Nanobody design against a Corynebacterium SAM-dependent methyltransferase

The surface covered by the binder lay on a SAM-dependent methyltransferase from Corynebacterium, possibly one domain of a larger protein. It comprised a helix bearing both acidic and basic side chains, part of a second helix, and the adjoining loops. The binder was a nanobody of 119 residues. All structures and effects described here came from structure prediction, and real binding may differ.

Target sequence: MTSPELQNILNNYWSGRAEAYHLNQTQSERAQFERPIWEKVWSKALPIVSEEAVKVLDLGCGAGYVTHLLSDCGYETIGVDGSEEMINQATQENGLRRSTGRATAIFQVGDAHDPEFREGSFDAITSRYVLWTLLDPQAAINRWVSLLKPGGVIACVDAAWYPKGIDAGTEVDSVDGPSAFVETYTPELLRNLPMSTTSTGHNFAELFHNAGLKEVTLTPIEGLAELDQRFGLSPGHESTPQFLFRGIKSS

Starting nanobody: QVKLEESGGGLVQAGRSLRLSCAASEHFSRFFEMGWFRQAPGKERESVAVIRWGGASISYADSVKGRFTISRDNAKKTLYLQMNSLKPEDTAVYYCAAEYIQTDTDYSWGQGTQVTVSS

Co-folded model of the target and the binder:
Amino acid sequence: MTSPELQNILNNYWSGRAEAYHLNQTQSERAQFERPIWEKVWSKALPIVSEEAVKVLDLGCGAGYVTHLLSDCGYETIGVDGSEEMINQATQENGLRRSTGRATAIFQVGDAHDPEFREGSFDAITSRYVLWTLLDPQAAINRWVSLLKPGGVIACVDAAWYPKGIDAGTEVDSVDGPSAFVETYTPELLRNLPMSTTSTGHNFAELFHNAGLKEVTLTPIEGLAELDQRFGLSPGHESTPQFLFRGIKSS
Amino acid sequence: QVKLEESGGGLVQAGRSLRLSCAASEHFSRFFEMGWFRQAPGKERESVAVIRWGGASISYADSVKGRFTISRDNAKKTLYLQMNSLKPEDTAVYYCAAEYIQTDTDYSWGQGTQVTVSS
Repeated sequence: MTSPELQNILNNYWSGRAEAYHLNQTQSERAQFERPIWEKVWSKALPIVSEEAVKVLDLGCGAGYVTHLLSDCGYETIGVDGSEEMINQATQENGLRRSTGRATAIFQVGDAHDPEFREGSFDAITSRYVLWTLLDPQAAINRWVSLLKPGGVIACVDAAWYPKGIDAGTEVDSVDGPSAFVETYTPELLRNLPMSTTSTGHNFAELFHNAGLKEVTLTPIEGLAELDQRFGLSPGHESTPQFLFRGIKSS
Repeated sequence: QVKLEESGGGLVQAGRSLRLSCAASEHFSRFFEMGWFRQAPGKERESVAVIRWGGASISYADSVKGRFTISRDNAKKTLYLQMNSLKPEDTAVYYCAAEYIQTDTDYSWGQGTQVTVSS
């Protein structure tokens, strides 16, 4: 299969999940306890907002959870995702936010491997739960570095989700039921996703080193395991340590 | 440690309003969270209203929703609590509190200001 064909398969799957994924992240009982954890994670990772705008690009933004959270926190944020339906969901949220006086963000359909922006445009780039499912994660990170201003930050969250691959019992919250995830993430697709079956979070940090980022850190995210214990996990998943990967572009 | 100084408390009739102020010695960009807490005699200290990181994430205790409004003036380093439609049950010492972004420590606290609501 070609890379465009594989990317279409991934985009179609996540488009079918857009509404259910968004509702789970924003309206579940777990969501209210989880949001302060993410606020803490990003507050430590990103430049402090003060008098000057801090421009953030959120790549693989999905329905806009991180993008909107950062906009609430004063960042000037653009979200990009390959799924048109995810972007539609994220954009509908802007209308609701405007009607209640909340901050809004800009959303665009686009490819995280080659976002269509001018080099040196951003103070920071964020990505959550994206690196594991990229077809060419090293090329993506290299491109993201080119989009940063000197001294800019890349901050990503991910985990070693599937070190043993994906089997018939694995589910992600979905409209189509559990088999849609397994039927999409076939062994053939996984062989084309270099980070999908990594056995350690260490391999994500190597992408940053290889891209020439400085001060690369890998930091465990606290609080999520307690929520996993309290609220449970989707079938076929185990409580997996999640990490913040952070690096700085040379001056 | 940040210095937090509350003012604006006092005695007020039920149904009336008060505005509390909290002057901070540091710029609000240093804090993950700032807010107002209160402690009535013989009760545990409770959260009243909190602004989290960046100023957009605001939460209120159920007992004060629709009556109290938290706000801030970044240039003056001052946090406010507008308390409308006051009830005798709002009688308490009100504390300003702030938590730093980078330390993951407990709140820094002000000295408190007394609010007494008479019927």

Numbering ran sequentially along each chain, without an antibody numbering scheme. Every replacement was made in the binder, and each candidate was built on and compared with the working design, the best one so far. This was initially the starting nanobody, which had no reliable placement on the target.

The first candidate combined p.Gly55Ser in CDR2 with p.Asp104Glu in CDR3, where neither original residue had contacts that could be assigned. With these replacements, the binder's predicted hold on the target loosened. Adding a hydroxyl and lengthening an acidic side chain left the placement uncertain, so no contact explained the decline.

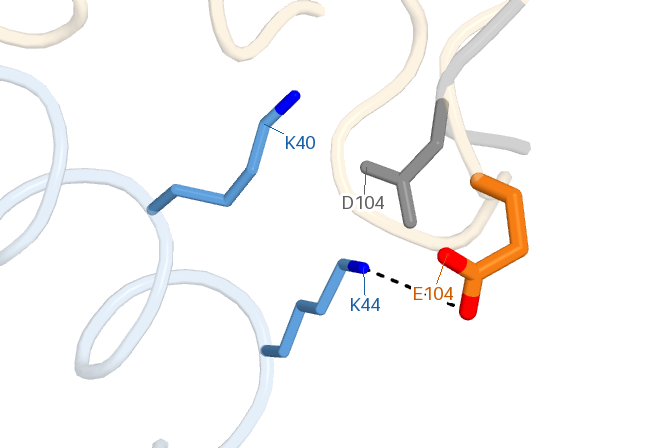
Binder p.Asp104Glu with target Lys40 and Lys44, showing the old side chain in gray, the new one in orange and target residues in blue. The close-ups each come from a single predicted structure, whose polar contacts are dashed; a bond that most other predictions lack is treated as absent in the text.

Next, p.Phe32Gln exchanged an aromatic ring in CDR1, with no established partner, for a polar amide. The variant's modelled binding fell short of the working design's. It too lacked a dependable pose, leaving the cause open.

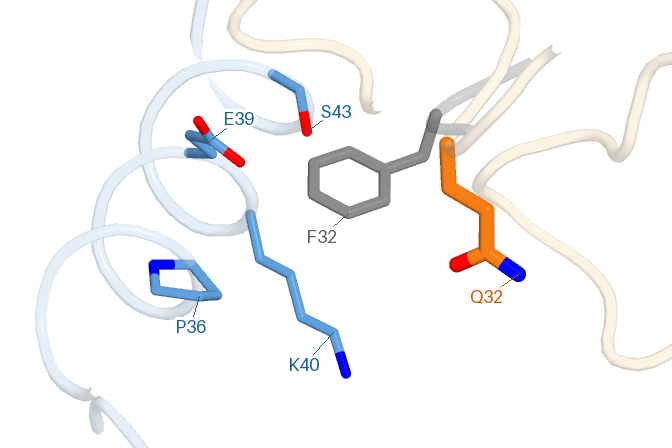
Binder p.Phe32Gln with target Pro36, Glu39, Lys40 and Ser43.

Another candidate paired p.Ile101Asp with p.Asp104Asn, at CDR3 positions whose contacts were likewise undefined. Computed against the working design, the outcome was negative for binding. In effect a negative charge had moved along the loop and a hydrophobic side chain had gone, but without a settled pose neither could be blamed.

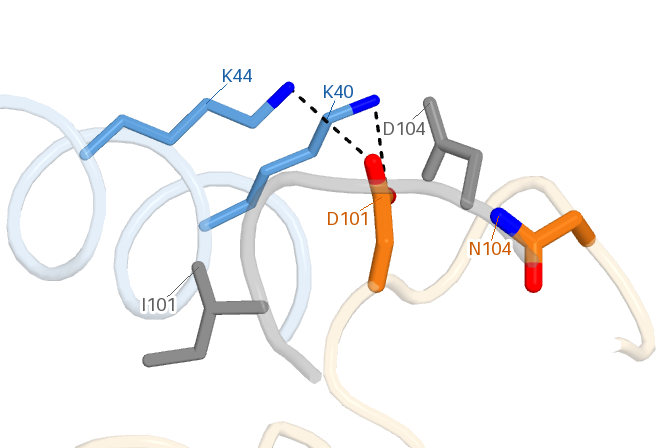
Binder p.Ile101Asp and p.Asp104Asn with target Lys40 and Lys44, the old binder laid onto the new pose.

The replacement p.Ser29Asn changed a small CDR1 residue that had no assignable contacts. For this variant, predicted affinity rose sharply. The nanobody now took a credible pose, in which Asn29 packed against target Ile48 and hydrogen-bonded to the backbone of Val49. Asparagine reaches farther than serine, and its amide can donate and accept hydrogen bonds, which probably suited the exposed backbone of this loop. The candidate became the working design.

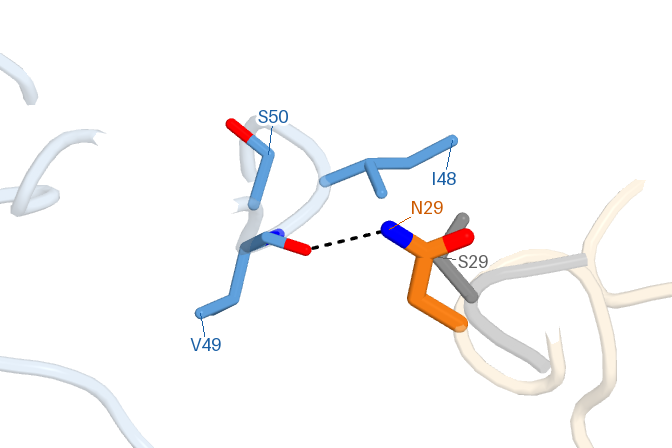
Binder p.Ser29Asn with target Ile48, Val49 and Ser50.

On this new background, p.Phe32Gln was tried again, with the binder's Phe32 now resting against target Glu39 and Lys40. All told, the variant was predicted to bind much more weakly. The pose became uncertain. Glutamate and lysine have hydrocarbon stems beneath their charged tips, and a flat ring plausibly covered these better than a flexible amide could.

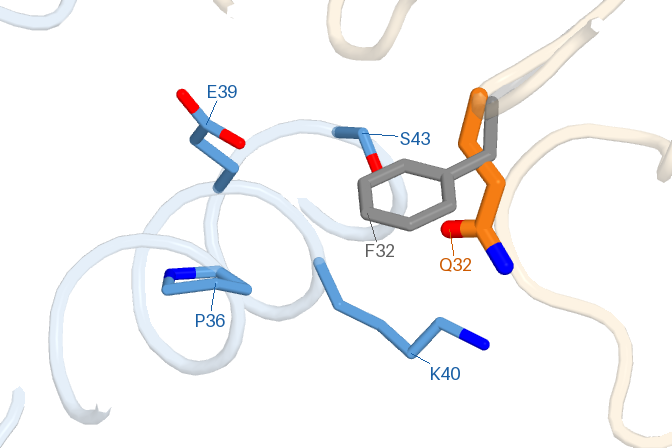
Binder p.Phe32Gln with target Pro36, Glu39, Lys40 and Ser43, the variant laid onto the earlier design's pose.

In CDR2, p.Arg52Tyr replaced an arginine that packed against target Pro36 and formed a salt bridge with Glu39. Carrying it, the binder was severely impaired in modelled binding. No trustworthy placement remained. Tyrosine can stack on proline but has no positive charge to offer glutamate, so losing the salt bridge was a likely cause.

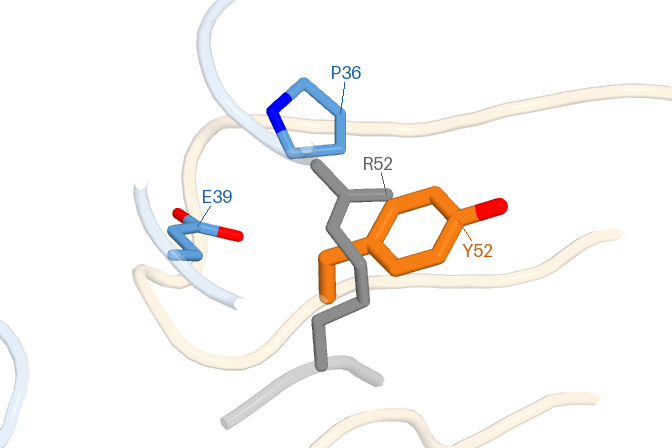
Binder p.Arg52Tyr with target Pro36 and Glu39.

The replacement p.Phe32Val put a small, branched hydrophobic residue in place of the ring lying on target Glu39 and Lys40. With it, the expected hold on the target loosened greatly. The model could no longer place the binder with confidence. Hydrophobic character alone was apparently insufficient, and the reach and flat face of phenylalanine seemed to matter.

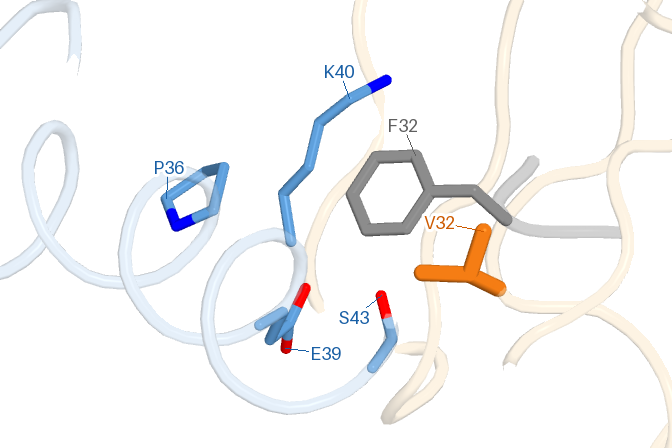
Binder p.Phe32Val with target Pro36, Glu39, Lys40 and Ser43.

The next candidate joined p.Gly54Arg and p.Ile101Leu. The binder's Gly54 had grazed target Asp72 and Cys73, while its Ile101 packed against Ser43. The variant's predicted binding lagged far behind the working design's. Its pose was unresolved. Arginine might have crowded the target or strained a turn that needed glycine, despite the acidic residue nearby, or leucine might have fitted less well. The two effects could not be separated.

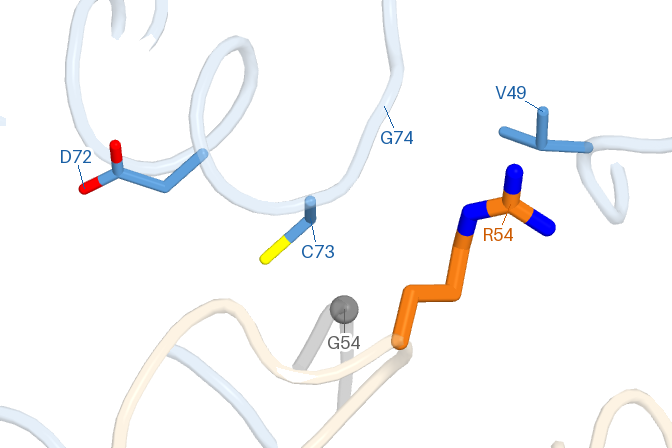
Binder p.Gly54Arg with target Val49, Asp72, Cys73 and Gly74.

The replacements p.Phe28Leu and p.Gln102Glu were then made together. Phe28 in CDR1 had no consistent partner, and Gln102 in CDR3 only brushed target Lys44. The computed outcome was positive for binding. Leu28 also lacked a regular contact, Glu102 still only brushed Lys44, and the binder's Asn29 lost its packing against Ile48. A negative charge near the target's lysines may have helped, but the contacts did not account for the gain, and neither change was tested alone. Both entered the working design.

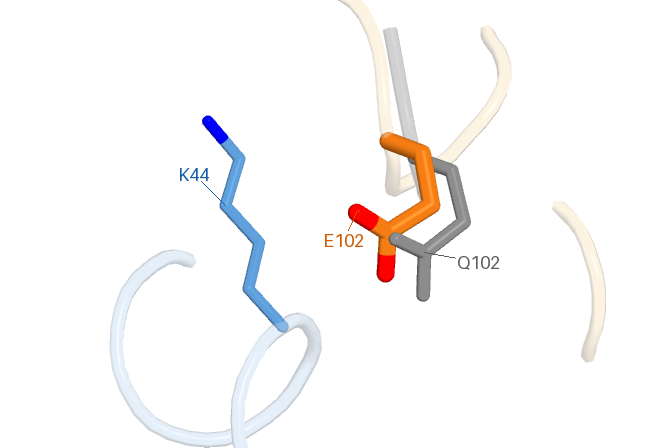
Binder p.Gln102Glu with target Lys44.

Another candidate combined p.Phe32Tyr and p.Arg52Lys, altering the ring on target Glu39 and Lys40 and the arginine that engaged Pro36 and Glu39. For this variant, predicted affinity fell steeply. Although the replacements preserved aromatic character and positive charge, no reliable pose survived. An extra hydroxyl or lysine's shorter reach and smaller charged group could each have upset the fit.

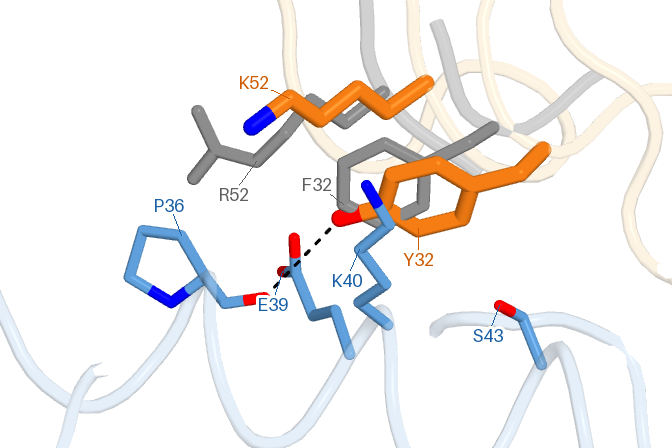
Binder p.Phe32Tyr and p.Arg52Lys with target Pro36, Glu39, Lys40 and Ser43.

Within CDR3, p.Tyr100Lys and p.Thr103Ser changed residues that made no sustained contact with the target. All told, the variant was modelled to bind more strongly. The new side chains made no sustained contact either, so any benefit was presumably indirect, perhaps through the shape of the loop. Neither could be credited individually, and both were carried into the working design.

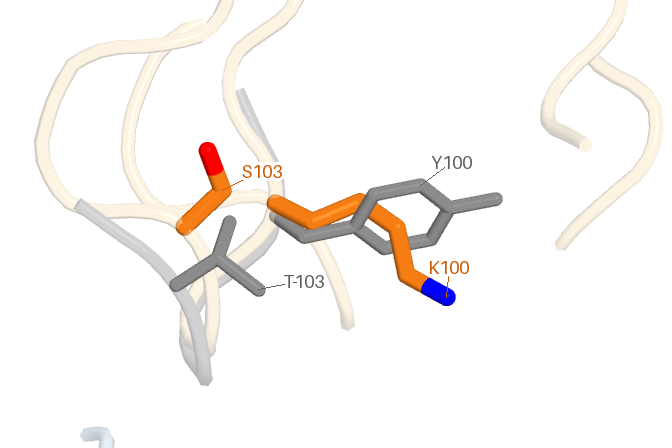
Binder p.Thr103Ser and p.Tyr100Lys, with no target residue close enough to be drawn.

The replacement p.Ser103Val then changed the newly introduced serine, which had no regular partner on the target. Carrying it, the binder was impaired in predicted binding. Val103 gained no lasting contact, so the interface offered no explanation. A small polar residue may simply have suited this loop better than a branched hydrophobic one.

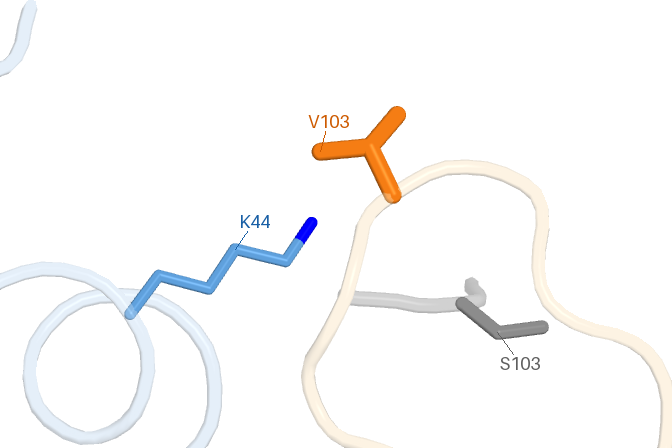
Binder p.Ser103Val with target Lys44, the old binder laid onto the new pose.

The pair p.Phe32Gln and p.Arg52Gly removed both the ring covering target Glu39 and Lys40 and the arginine contacting Pro36 and Glu39. With these replacements, the computed hold on the target loosened. A pose persisted, with Gln32 packing against Lys40 and hydrogen-bonding to Ser43, but Gly52 made only glancing contact with Glu39. The salt bridges from binder Glu99 and Asp104 to target Lys40 also disappeared. The new hydrogen bond apparently could not offset the lost charge pairs, whose disruption extended beyond the replaced positions.

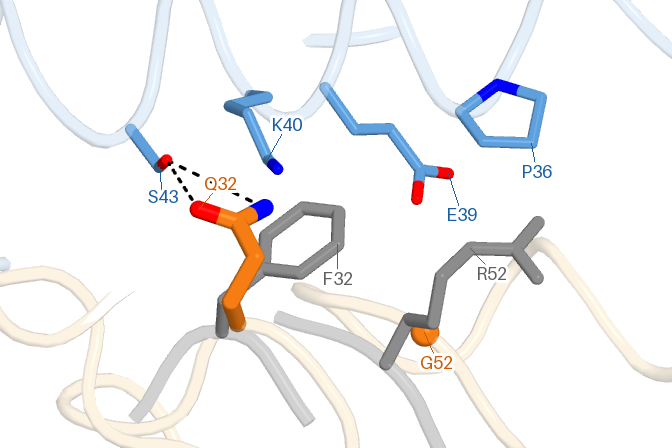
Binder p.Phe32Gln and p.Arg52Gly with target Pro36, Glu39, Lys40 and Ser43.

Tested alone, p.Phe32Tyr added just a hydroxyl to the ring lying against target Glu39 and Lys40. The variant's predicted binding fell far below the working design's. Yet Tyr32 kept that packing and added a hydrogen bond to the backbone of target Pro36, so its contacts did not explain the loss. Burying the hydroxyl may have cost more than the bond returned. The result suggested that tyrosine could have sufficed to spoil the earlier pairing with p.Arg52Lys.

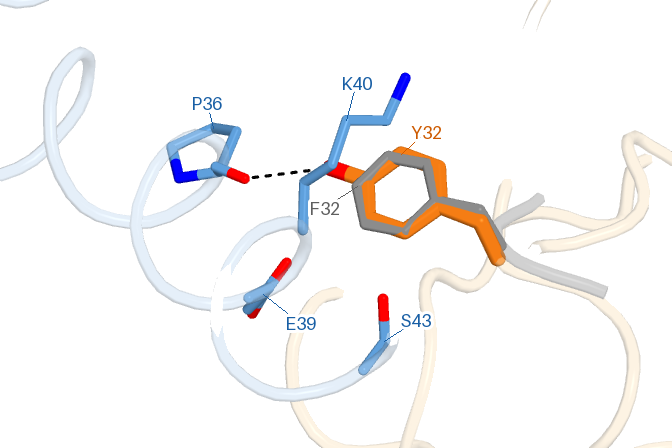
Binder p.Phe32Tyr with target Pro36, Glu39, Lys40 and Ser43.

A further candidate combined p.Ala56Gly and p.Asp104Asn. The binder's Ala56 had packed against target Asp72, and its Asp104 had formed salt bridges with Lys40 and Lys44. Computed against the working design, the outcome was negative for binding. Gly56 only skimmed Arg35 and Asp72, while Asn104 made a hydrogen bond to Lys44 in place of the salt bridges. Losing the charge and losing the methyl group were both plausible causes.

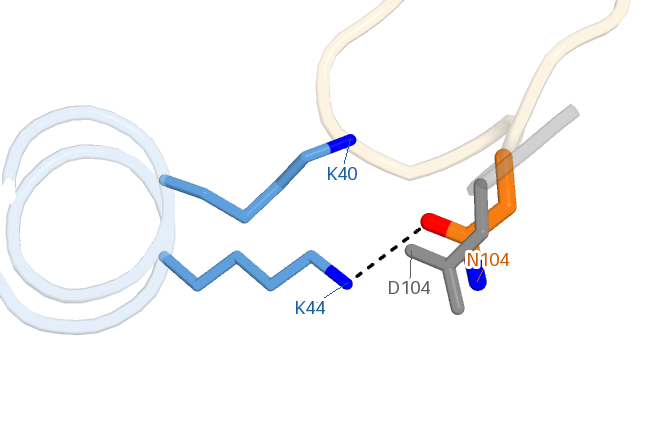
Binder p.Asp104Asn with target Lys40 and Lys44.

The best design overall carried p.Phe28Leu, p.Ser29Asn, p.Tyr100Lys, p.Gln102Glu and p.Thr103Ser. It was predicted to bind far better than the starting nanobody, with moderate confidence in the modelled interface.

Final nanobody: QVKLEESGGGLVQAGRSLRLSCAASEHLNRFFEMGWFRQAPGKERESVAVIRWGGASISYADSVKGRFTISRDNAKKTLYLQMNSLKPEDTAVYYCAAEKIESDTDYSWGQGTQVTVSS

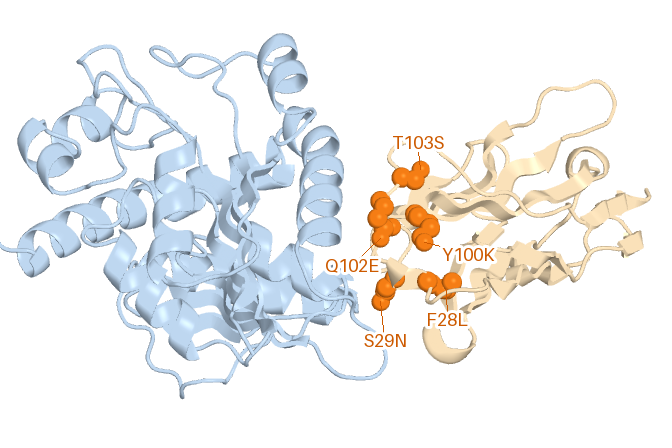
The whole final complex, with the target in pale blue, the binder in pale orange and side chains that differ from the start as orange spheres.

For this target, the predictions favored a binder that matched the charges of the first helix while gripping the adjoining loop. At that loop, binder Asn29 offered an amide to the backbone of Val49, and His27 packed against Ser50. On the helix, binder Phe32 laid a nonpolar ring over Glu39 and Lys40, while Arg52 covered Pro36 and paired with Glu39, which also took a hydrogen bond from Ser57. Acidic side chains suited the target's lysines, with binder Glu99 meeting Lys40 and Asp104 meeting both Lys40 and Lys44.

Packing completed the modelled interface. The binder's large Trp53, never varied, spanned target Glu39, Trp42, Ser43, Cys73 and Tyr75. Its Ile101 lay on Ser43 and Lys44, and its small Ala56 on Asp72.

The predictions argued most clearly against glutamine, valine or tyrosine at binder position 32, tyrosine at 52, and valine at 103. More tentatively, because the evidence came from paired replacements, they discouraged a bulky residue at 54, changes to Ala56 or Ile101, and neutralizing Asp104.